# Replacements in an antibody Fv against a Paraburkholderia tail assembly chaperone

A lone tryptophan marks the site, set among the aliphatic and charged side chains of a largely helical surface on the Paraburkholderia tail assembly chaperone. The binder is an antibody Fv. All structures and binding effects described here are computed, not measured.

Target sequence: MPYVLAKNPTFTTLVRVVEPGTADDGSLETHEFTAEFKRLKRDEAEALMKSGQLAYVVLADVLVGWSGLKGEDGAVLPFTTQYRDALLQIPHAIVALWDAFLLNTSGAARKN

Starting design: VH: EVTLKESGPALVKPTQTLTLTCTFSGFSLGIDVIEAGWIRQPPGKALEWLANINMFDVKNYNPSLKNRLTISKDTSKNQVVLTMTNMDPVDTATYYCARFHVFYIDVWGQGTMVTVSS VL: DIQMTQSPSSLSASVGDRVTITCLASEDIYGFLAWYQQKPGKAPKLLIYAASGLQSGVPSRFSGSGSGTDYTLTISSLQPEDFATYYCQQLAQPPYTFGGGTKVEIK

A model of the two together, with the target as the first chain:
């Protein structure tokens, strides 16, 4: 009998954005929020990676939600296309989002 | 911790094919490595990116080397392999394997010097 | 292909000096720029990722800035151990090209 997997169209994962700290000692700060991404099958992900699109273009398509992301005033920001696009202007955020998306899309988990 | 070690011949004759192997230790290619690749540096010259391969087996090659390059991975051996055909004395360089995060290289091998001469 | 023009190709400076190294990309690379330090006979070492992200263990005297096509590595107070060649690399799209390098010599 074939194994039938549940086909949730999205998944959520913790995203850790690492940025330079405010201390003058080379320390780093870690900022966390939960992102929601489209769930792609391996062949769909391969096709997307072969398309030659820049990472932020791909992320604009696959990032469909989040929770725990805060704005300048400390309030939690709702997911909107305007805030999504603002987040995708931040290189450290793109790096963190991309790593989280790829590792979870491949079925490879960050572990150990 | 992750370490990478290049292995292959130190001396190659012109027209021969170079095969270099990069062995990962401390991490698993099938689980923990998003991307791996190769960079070279001729003596006294700048770094040159050669190729990469990602976790989906998508491969990119430096177009200046045309179809001379082939990259592959063997997750059972925890290895990434570079093959470069029709070697020439201008290809004399130190060859590095590296672990790529998509937007930077965070781990480099120590490099292996390959000399191409008759 | 995106060309990376790094300047200067070499410089000499004294301990304590502020050093600035520039990379210009031939097209927008959206902040996907890394800086590496390479000492003679050694593999390169990552300093800065994503234009301005400081790698763990790298002293805070190193900083990166820039956007679009113009990027800068700054060493705020040069130390004797900073004698090295520095490279930028764009990772926005393949081929992932490097700058030509900047050799920093301590007077």
């Amino acid at each position: 009998m074939p194994y039938v997997l549940a086909k949730n169209p999205t998944f959520t994962t913790l995203v850790r954005v690492v940025e330079p700290g405010t201390a003058d000692d080379g320390s780093l700060e870690t900022h966390e929020f939960t992102a929601e991404f489209k769930r792609l099958k391996r062949d769909e992900a391969e096709a997307l990676m072969k398309s030659g699109q820049l990472a932020y273009v791909v992320l604009a398509d696959v990032l469909v939600g989040w929770s725990g992301l805060k704005g300048e005033d400390g309030a939690v920001l709702p997911f909107t296309t305007q805030y999504r696009d603002a987040l995708l202007q931040i290189p450290h955020a793109i790096v963190a989002l991309w790593d989280a998306f790829l590792l979870n899309t491949s079925g490879a988990a960050r572990k150990n | 911790e992750v370490t990478l070690k290049e292995s292959g011949p130190a001396l190659v004759k012109p027209t021969q094919t170079l095969t270099l192997t990069c062995t990962f230790s401390g991490f698993s290619l099938g689980i923990d490595v998003i991307e791996a690749g190769w960079i070279r540096q001729p003596p006294g010259k700048a770094l040159e990116w050669l190729a990469n391969i990602n976790m989906f087996d998508v491969k990119n090659y430096n177009p200046s080397l045309k179809n001379r390059l082939t990259i592959s991975k063997d997750t059972s051996k925890n290895q990434v392999v570079l093959t470069m055909t029709n070697m020439d004395p201008v290809d004399t360089a130190t060859y590095y394997c590296a672990r790529f995060h998509v937007f930077y290289i965070d781990v480099w091998g120590q490099g292996t010097m390959v000399t191409v001469s008759s | 292909d995106i060309q990376m023009t790094q300047s200067p190709s070499s410089l000499s400076a004294s301990v304590g000096d502020r050093v600035t190294i520039t990379c210009l990309a031939s097209e927008d690379i959206y902040g996907f720029l890394a800086w590496y330090q390479q000492k003679p006979g050694k593999a390169p070492k990552l300093l800065i990722y994503a234009a301005s992200g400081l790698q763990s263990g790298v002293p805070s005297r190193f900083s990166g800035s820039g956007s679009g096509t113009d990027y800068t590595l700054t060493i705020s107070s040069l130390q004797p151990e900073d004698f090295a060649t520095y490279y930028c690399q764009q990772l926005a799209q393949p081929p992932y090209t490097f700058g030509g390098g900047t050799k920093v010599e301590i007077k």

Numbering runs sequentially along each chain and follows no antibody scheme.

## Leucine in place of heavy-chain Ile31, proline in place of heavy-chain Phe103

The Leu31/Pro103 change seems to hurt predicted binding. Ile31 only grazes the target, whereas Phe103, in CDR-H3, rests against target Ala55, Ile94, Val95 and Trp98. Proline plausibly cannot cover this hydrophobic patch, although the design yields no reliable pose to inspect.

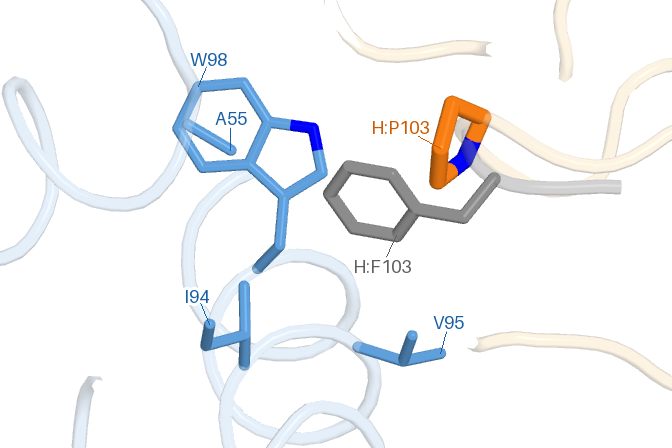
Proline (orange) in place of heavy-chain Phe103 (gray), with target Ala55, Ile94, Val95 and Trp98 in blue. Dashes in these pictures mark polar contacts in a single prediction; the text counts only contacts that most of the models share.

## Asparagine in place of light-chain Gly31, tyrosine in place of light-chain Phe32

Given these CDR-L1 replacements, predicted binding rises sharply. Phe32 contacts target Ile94; Tyr32 instead lies along target Leu54, Ala55 and Tyr56 and hydrogen-bonds to the Ala55 backbone. Asn31 only brushes target Tyr56. A ring with a hydroxyl may suit this mix of nonpolar side chains and accessible backbone, but the replacements are not tested separately. Both carry forward.

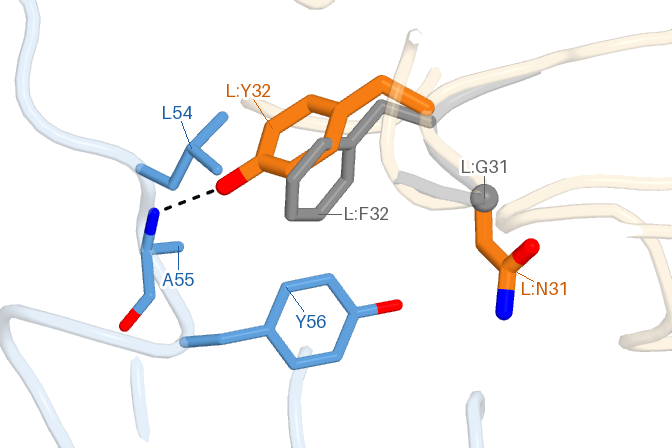
Light-chain Asn31 and Tyr32 replacements near target Leu54, Ala55 and Tyr56, with the old binder laid onto the new pose.

## Threonine in place of heavy-chain Ile31, isoleucine in place of heavy-chain Met55

For this design, computed affinity stays about level, and the running best is retained. Position 31 remains peripheral. In CDR-H2, Ile55 keeps methionine's contact with target Ser106 and trades target Leu102 for a backbone hydrogen bond to target Arg110, possibly an even exchange.

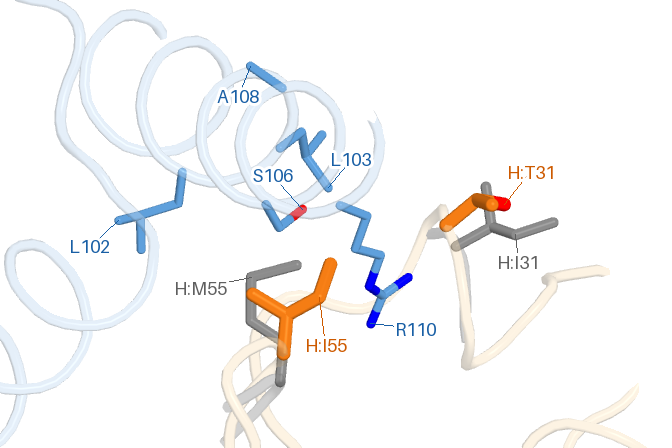
Heavy-chain Thr31 and Ile55 replacements, with target Leu102, Leu103, Ser106 and Arg110.

## Arginine in place of heavy-chain Gly30, glutamate in place of heavy-chain Phe103

Versus the running best, this design is predicted to be a much weaker binder. Gly30 is marginal to the interface, while Phe103 meets target Tyr56 and Ile94. The new complex cannot be modelled reliably, but burying a carboxylate on that nonpolar surface would probably be costly.

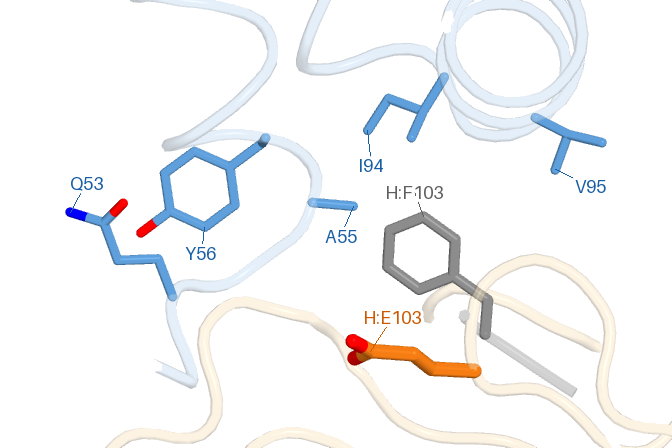
Glutamate in place of heavy-chain Phe103, with target Ala55, Tyr56, Ile94 and Val95.

## Leucine in place of heavy-chain Ile34, isoleucine in place of heavy-chain Tyr104

According to the prediction, this pair makes the binder far worse at holding the target. Ile34, in CDR-H1, sits against target Asp99, Leu102 and Leu103, whereas Leu34 finds no stable contact. Position 104 still meets target Val95. Side-chain shape may therefore matter at position 34, though the lost aromatic ring could also contribute.

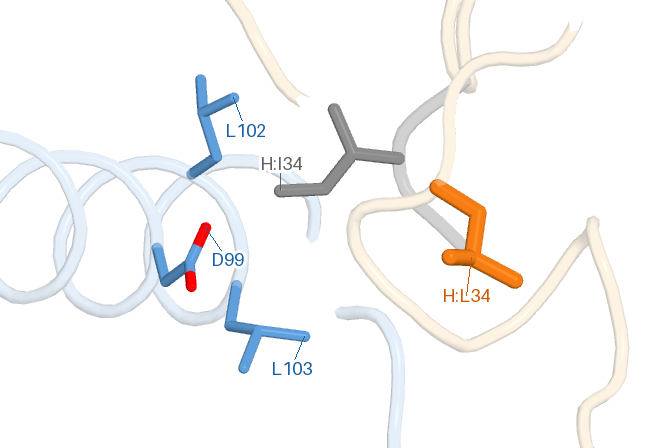
Leucine in place of heavy-chain Ile34, with target Asp99, Leu102 and Leu103.

## Isoleucine in place of both heavy-chain Phe103 and light-chain Leu54

In the modelled complex, the two isoleucines reduce affinity. Heavy-chain position 103 exchanges target Tyr56 and Ile94 for Val95. Light-chain position 54 loses its close fit against target Pro20 and its backbone hydrogen bond to target His92. Hydrophobicity alone appears insufficient.

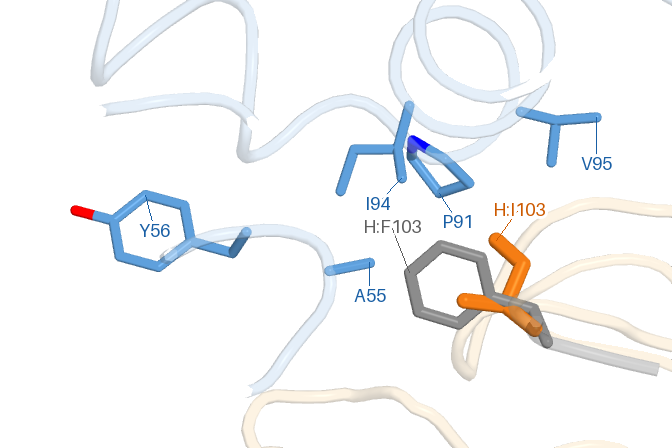
Isoleucine in place of heavy-chain Phe103, with target Tyr56, Ile94 and Val95.

## Isoleucine in place of heavy-chain Met55, tyrosine in place of heavy-chain Phe103

The Ile55/Tyr103 change seems to weaken predicted binding. Ile55 again loses target Leu102, and Tyr103 keeps target Ile94 but shifts from Tyr56 to Val95. Because Ile55 is tolerated alongside heavy-chain Thr31, the added hydroxyl is the likelier cause.

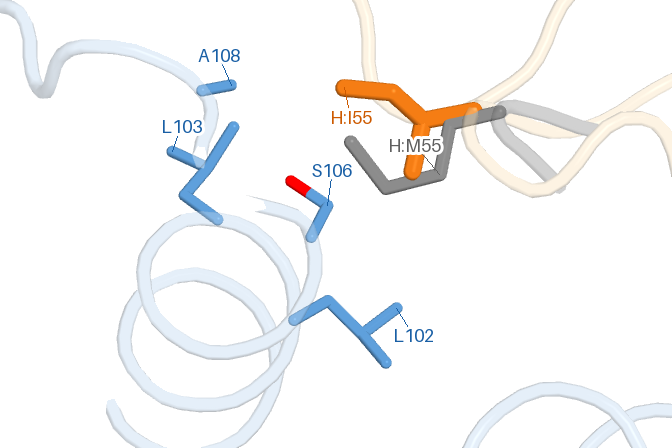
Isoleucine in place of heavy-chain Met55, with target Leu102, Leu103 and Ser106.

## Lysine in place of heavy-chain Phe56, phenylalanine in place of light-chain Ser52

With Lys56 and Phe52, predicted binding drops steeply. Phe56, in CDR-H2, spans target Arg42, Ala45, Glu46, Met49 and Ser106, while Ser52 skims target Pro91. Lost ring packing or added bulk could be responsible; without a dependable pose, the cause remains open.

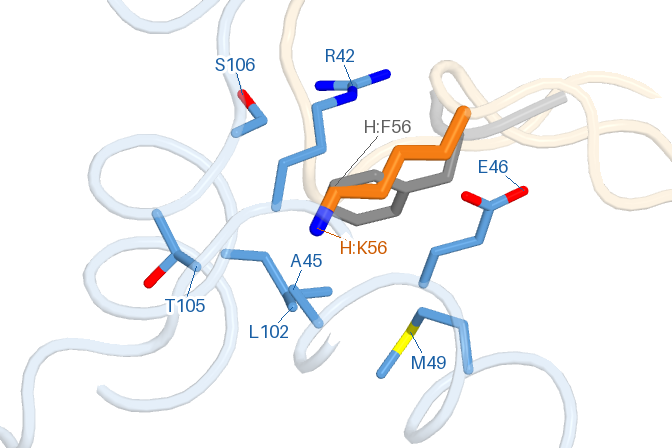
Lysine in place of heavy-chain Phe56, laid onto the earlier pose, with target Arg42, Ala45, Glu46 and Met49.

## Phenylalanine in place of light-chain Tyr49, serine in place of light-chain Gly53

For this design, computed affinity rises relative to the running best, and both replacements carry forward. Framework Tyr49 contacts target Pro91, His92 and Val95, hydrogen-bonding to the histidine; Phe49 retains only the His92 packing. Ser53, like glycine, makes glancing contact. These local changes do not explain the gain, although heavy-chain His101 and Phe103 add packing against target Asp99 and Pro91, respectively.

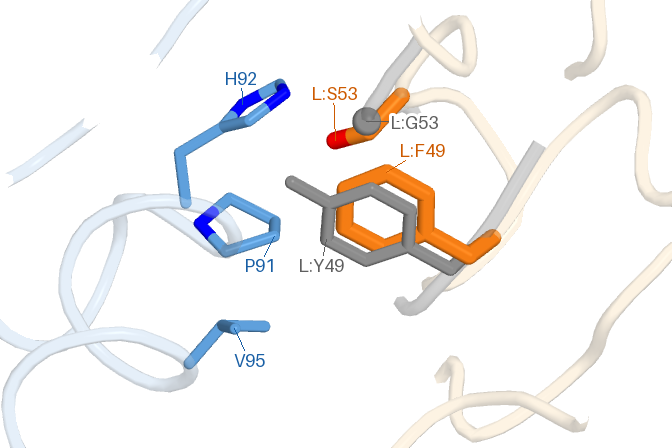
Light-chain Phe49 and Ser53 replacements, with target Pro91, His92 and Val95.

## Leucine in place of heavy-chain Val102, methionine in place of light-chain Tyr32, alanine in place of light-chain Ser53

Against the running best, this design is expected to bind far more weakly. Met32 lacks tyrosine's hydrogen bonds to the backbone of target Ala55 and Tyr56. Leu102 reaches target Trp98 instead of Val95, and neighbouring heavy-chain His101 loses both. Ala53 settles against target Pro91. Either disruption could account for the decline.

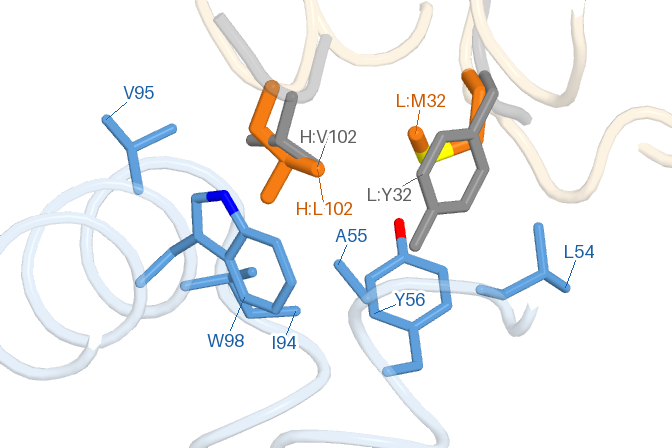
Heavy-chain Leu102 and light-chain Met32 replacements, with target Ala55, Tyr56, Val95 and Trp98.

## Glycine, threonine and proline in place of light-chain Ser53, Ser56 and Ala92

According to the prediction, these replacements make the binder better at holding the target, and all carry forward. Ser56, in CDR-L2, scarcely reaches target Leu28, whereas Thr56 fits against target Pro20 and Leu28, plausibly through its extra methyl group. The restored Gly53 and the new Pro92 remain peripheral. Individual contributions are unresolved.

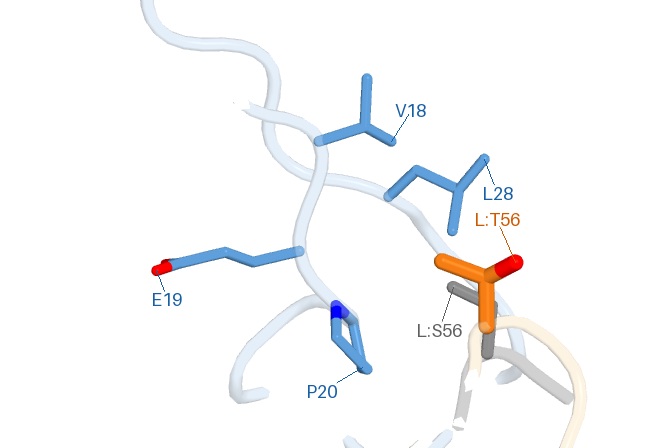
Threonine in place of light-chain Ser56, with target Val18, Glu19, Pro20 and Leu28.

## Tryptophan in place of light-chain Tyr30, aspartate in place of light-chain Gly53

In the modelled complex, this pair greatly reduces affinity. Trp30 preserves the contact with target Leu54. Asp53 presses against target Pro91 and His92, which glycine only grazes, and heavy-chain Phe103 shifts off target Ala55 and Tyr56. A crowded carboxylate may be unfavorable, although the larger ring cannot be excluded as a cause.

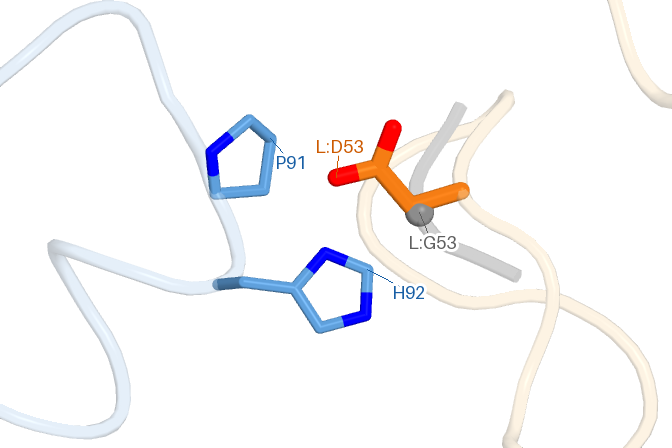
Aspartate in place of light-chain Gly53, with target Pro91 and His92.

## Arginine in place of heavy-chain His101, tyrosine in place of light-chain Phe49, serine in place of light-chain Gly53

This change seems to hurt predicted binding severely. His101 hydrogen-bonds to target Asp99 and lies against target Val95 and Trp98; Arg101 forms a salt bridge with Asp99 but gives up that packing. Tyr49 sits more loosely than phenylalanine, and Ser53 stays marginal. Charge pairing apparently does not offset the poorer fit.

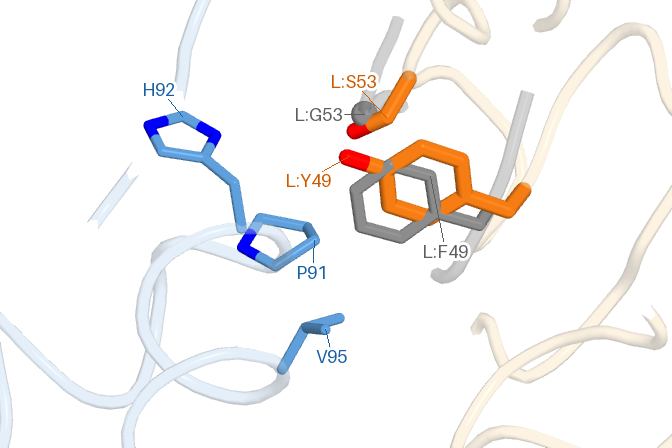
Light-chain Tyr49 and Ser53 replacements, with target Pro91, His92 and Val95.

## Isoleucine in place of heavy-chain Asp32, asparagine in place of heavy-chain Val102, leucine in place of light-chain Tyr32

Given these replacements, computed binding drops. Light-chain Leu32 keeps target Leu54 and Tyr56 but loses the hydrogen bond to the Ala55 backbone. Asn102 retains valine's contacts. Heavy-chain Ile32 has no stable partner, and nearby Ile34 disengages from target Asp99, Leu102 and Leu103, so several causes are possible.

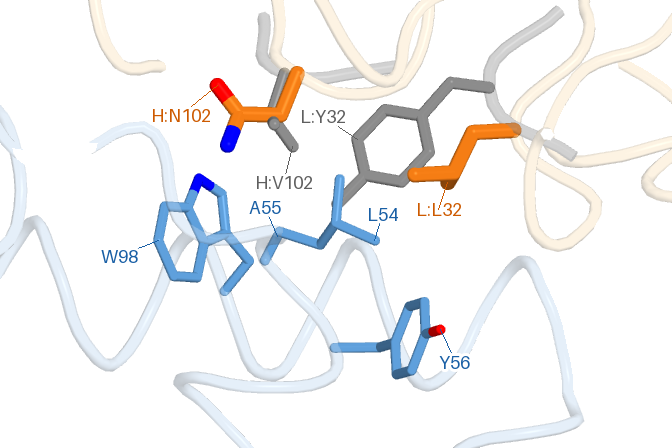
Light-chain Leu32 and heavy-chain Asn102 replacements, with target Leu54, Ala55, Tyr56 and Trp98.

## Valine in place of heavy-chain Phe56, tyrosine in place of both heavy-chain Phe103 and light-chain Phe49

For this design, predicted affinity falls far below the running best. Val56 gains a backbone hydrogen bond to target Arg42 but loses target Ala45, Glu46 and Met49. Tyr103 loses target Tyr56, while Tyr49 hydrogen-bonds to target His92 and leaves Val95. The new polar contacts seem not to compensate for lost packing.

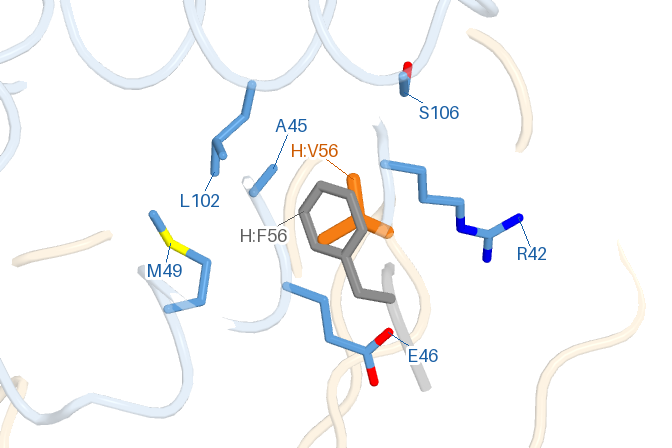
Valine in place of heavy-chain Phe56, with target Arg42, Ala45, Glu46 and Met49.

## The final design and what the target favors

The best design overall carries light-chain Asn31, Tyr32, Phe49, Thr56 and Pro92 with the starting heavy chain. Its interface is confidently modelled, and it is predicted to bind far better than the start.

Final design: VH: EVTLKESGPALVKPTQTLTLTCTFSGFSLGIDVIEAGWIRQPPGKALEWLANINMFDVKNYNPSLKNRLTISKDTSKNQVVLTMTNMDPVDTATYYCARFHVFYIDVWGQGTMVTVSS VL: DIQMTQSPSSLSASVGDRVTITCLASEDIYNYLAWYQQKPGKAPKLLIFAASGLQTGVPSRFSGSGSGTDYTLTISSLQPEDFATYYCQQLPQPPYTFGGGTKVEIK

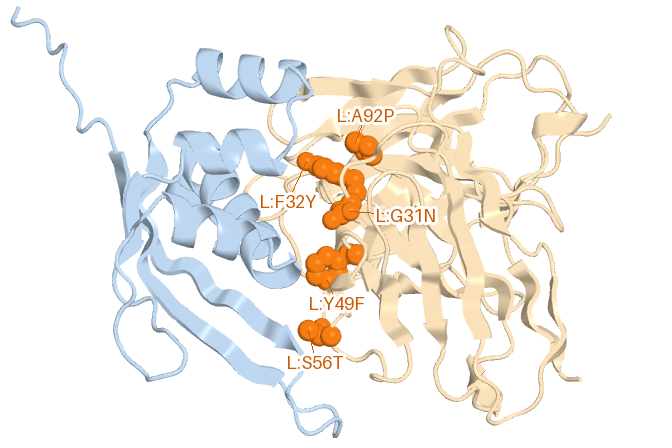
The final complex, with the target pale blue, the binder pale orange and side chains that differ from the start as orange spheres.

Because replacements are tested in groups, preferences at single positions are inferences. On the heavy chain, the predictions favor phenylalanine at position 103 against target Ala55, Tyr56 and Ile94, and another at position 56 across target Ala45, Glu46 and Met49. They also favor β-branched Ile34 beside target Leu102 and Leu103, compact Val102, and His101, which combines packing on target Trp98 with a hydrogen bond to target Asp99.

On the light chain, they favor Tyr32 for its bond to the target backbone, nonpolar Phe49 against target His92, Leu54 and Thr56 near target Pro20, and a small, uncharged residue at position 53. They disfavor swapping the central rings for charged or aliphatic side chains, adding a hydroxyl at heavy-chain position 103, and gaining polar contacts at the expense of close packing.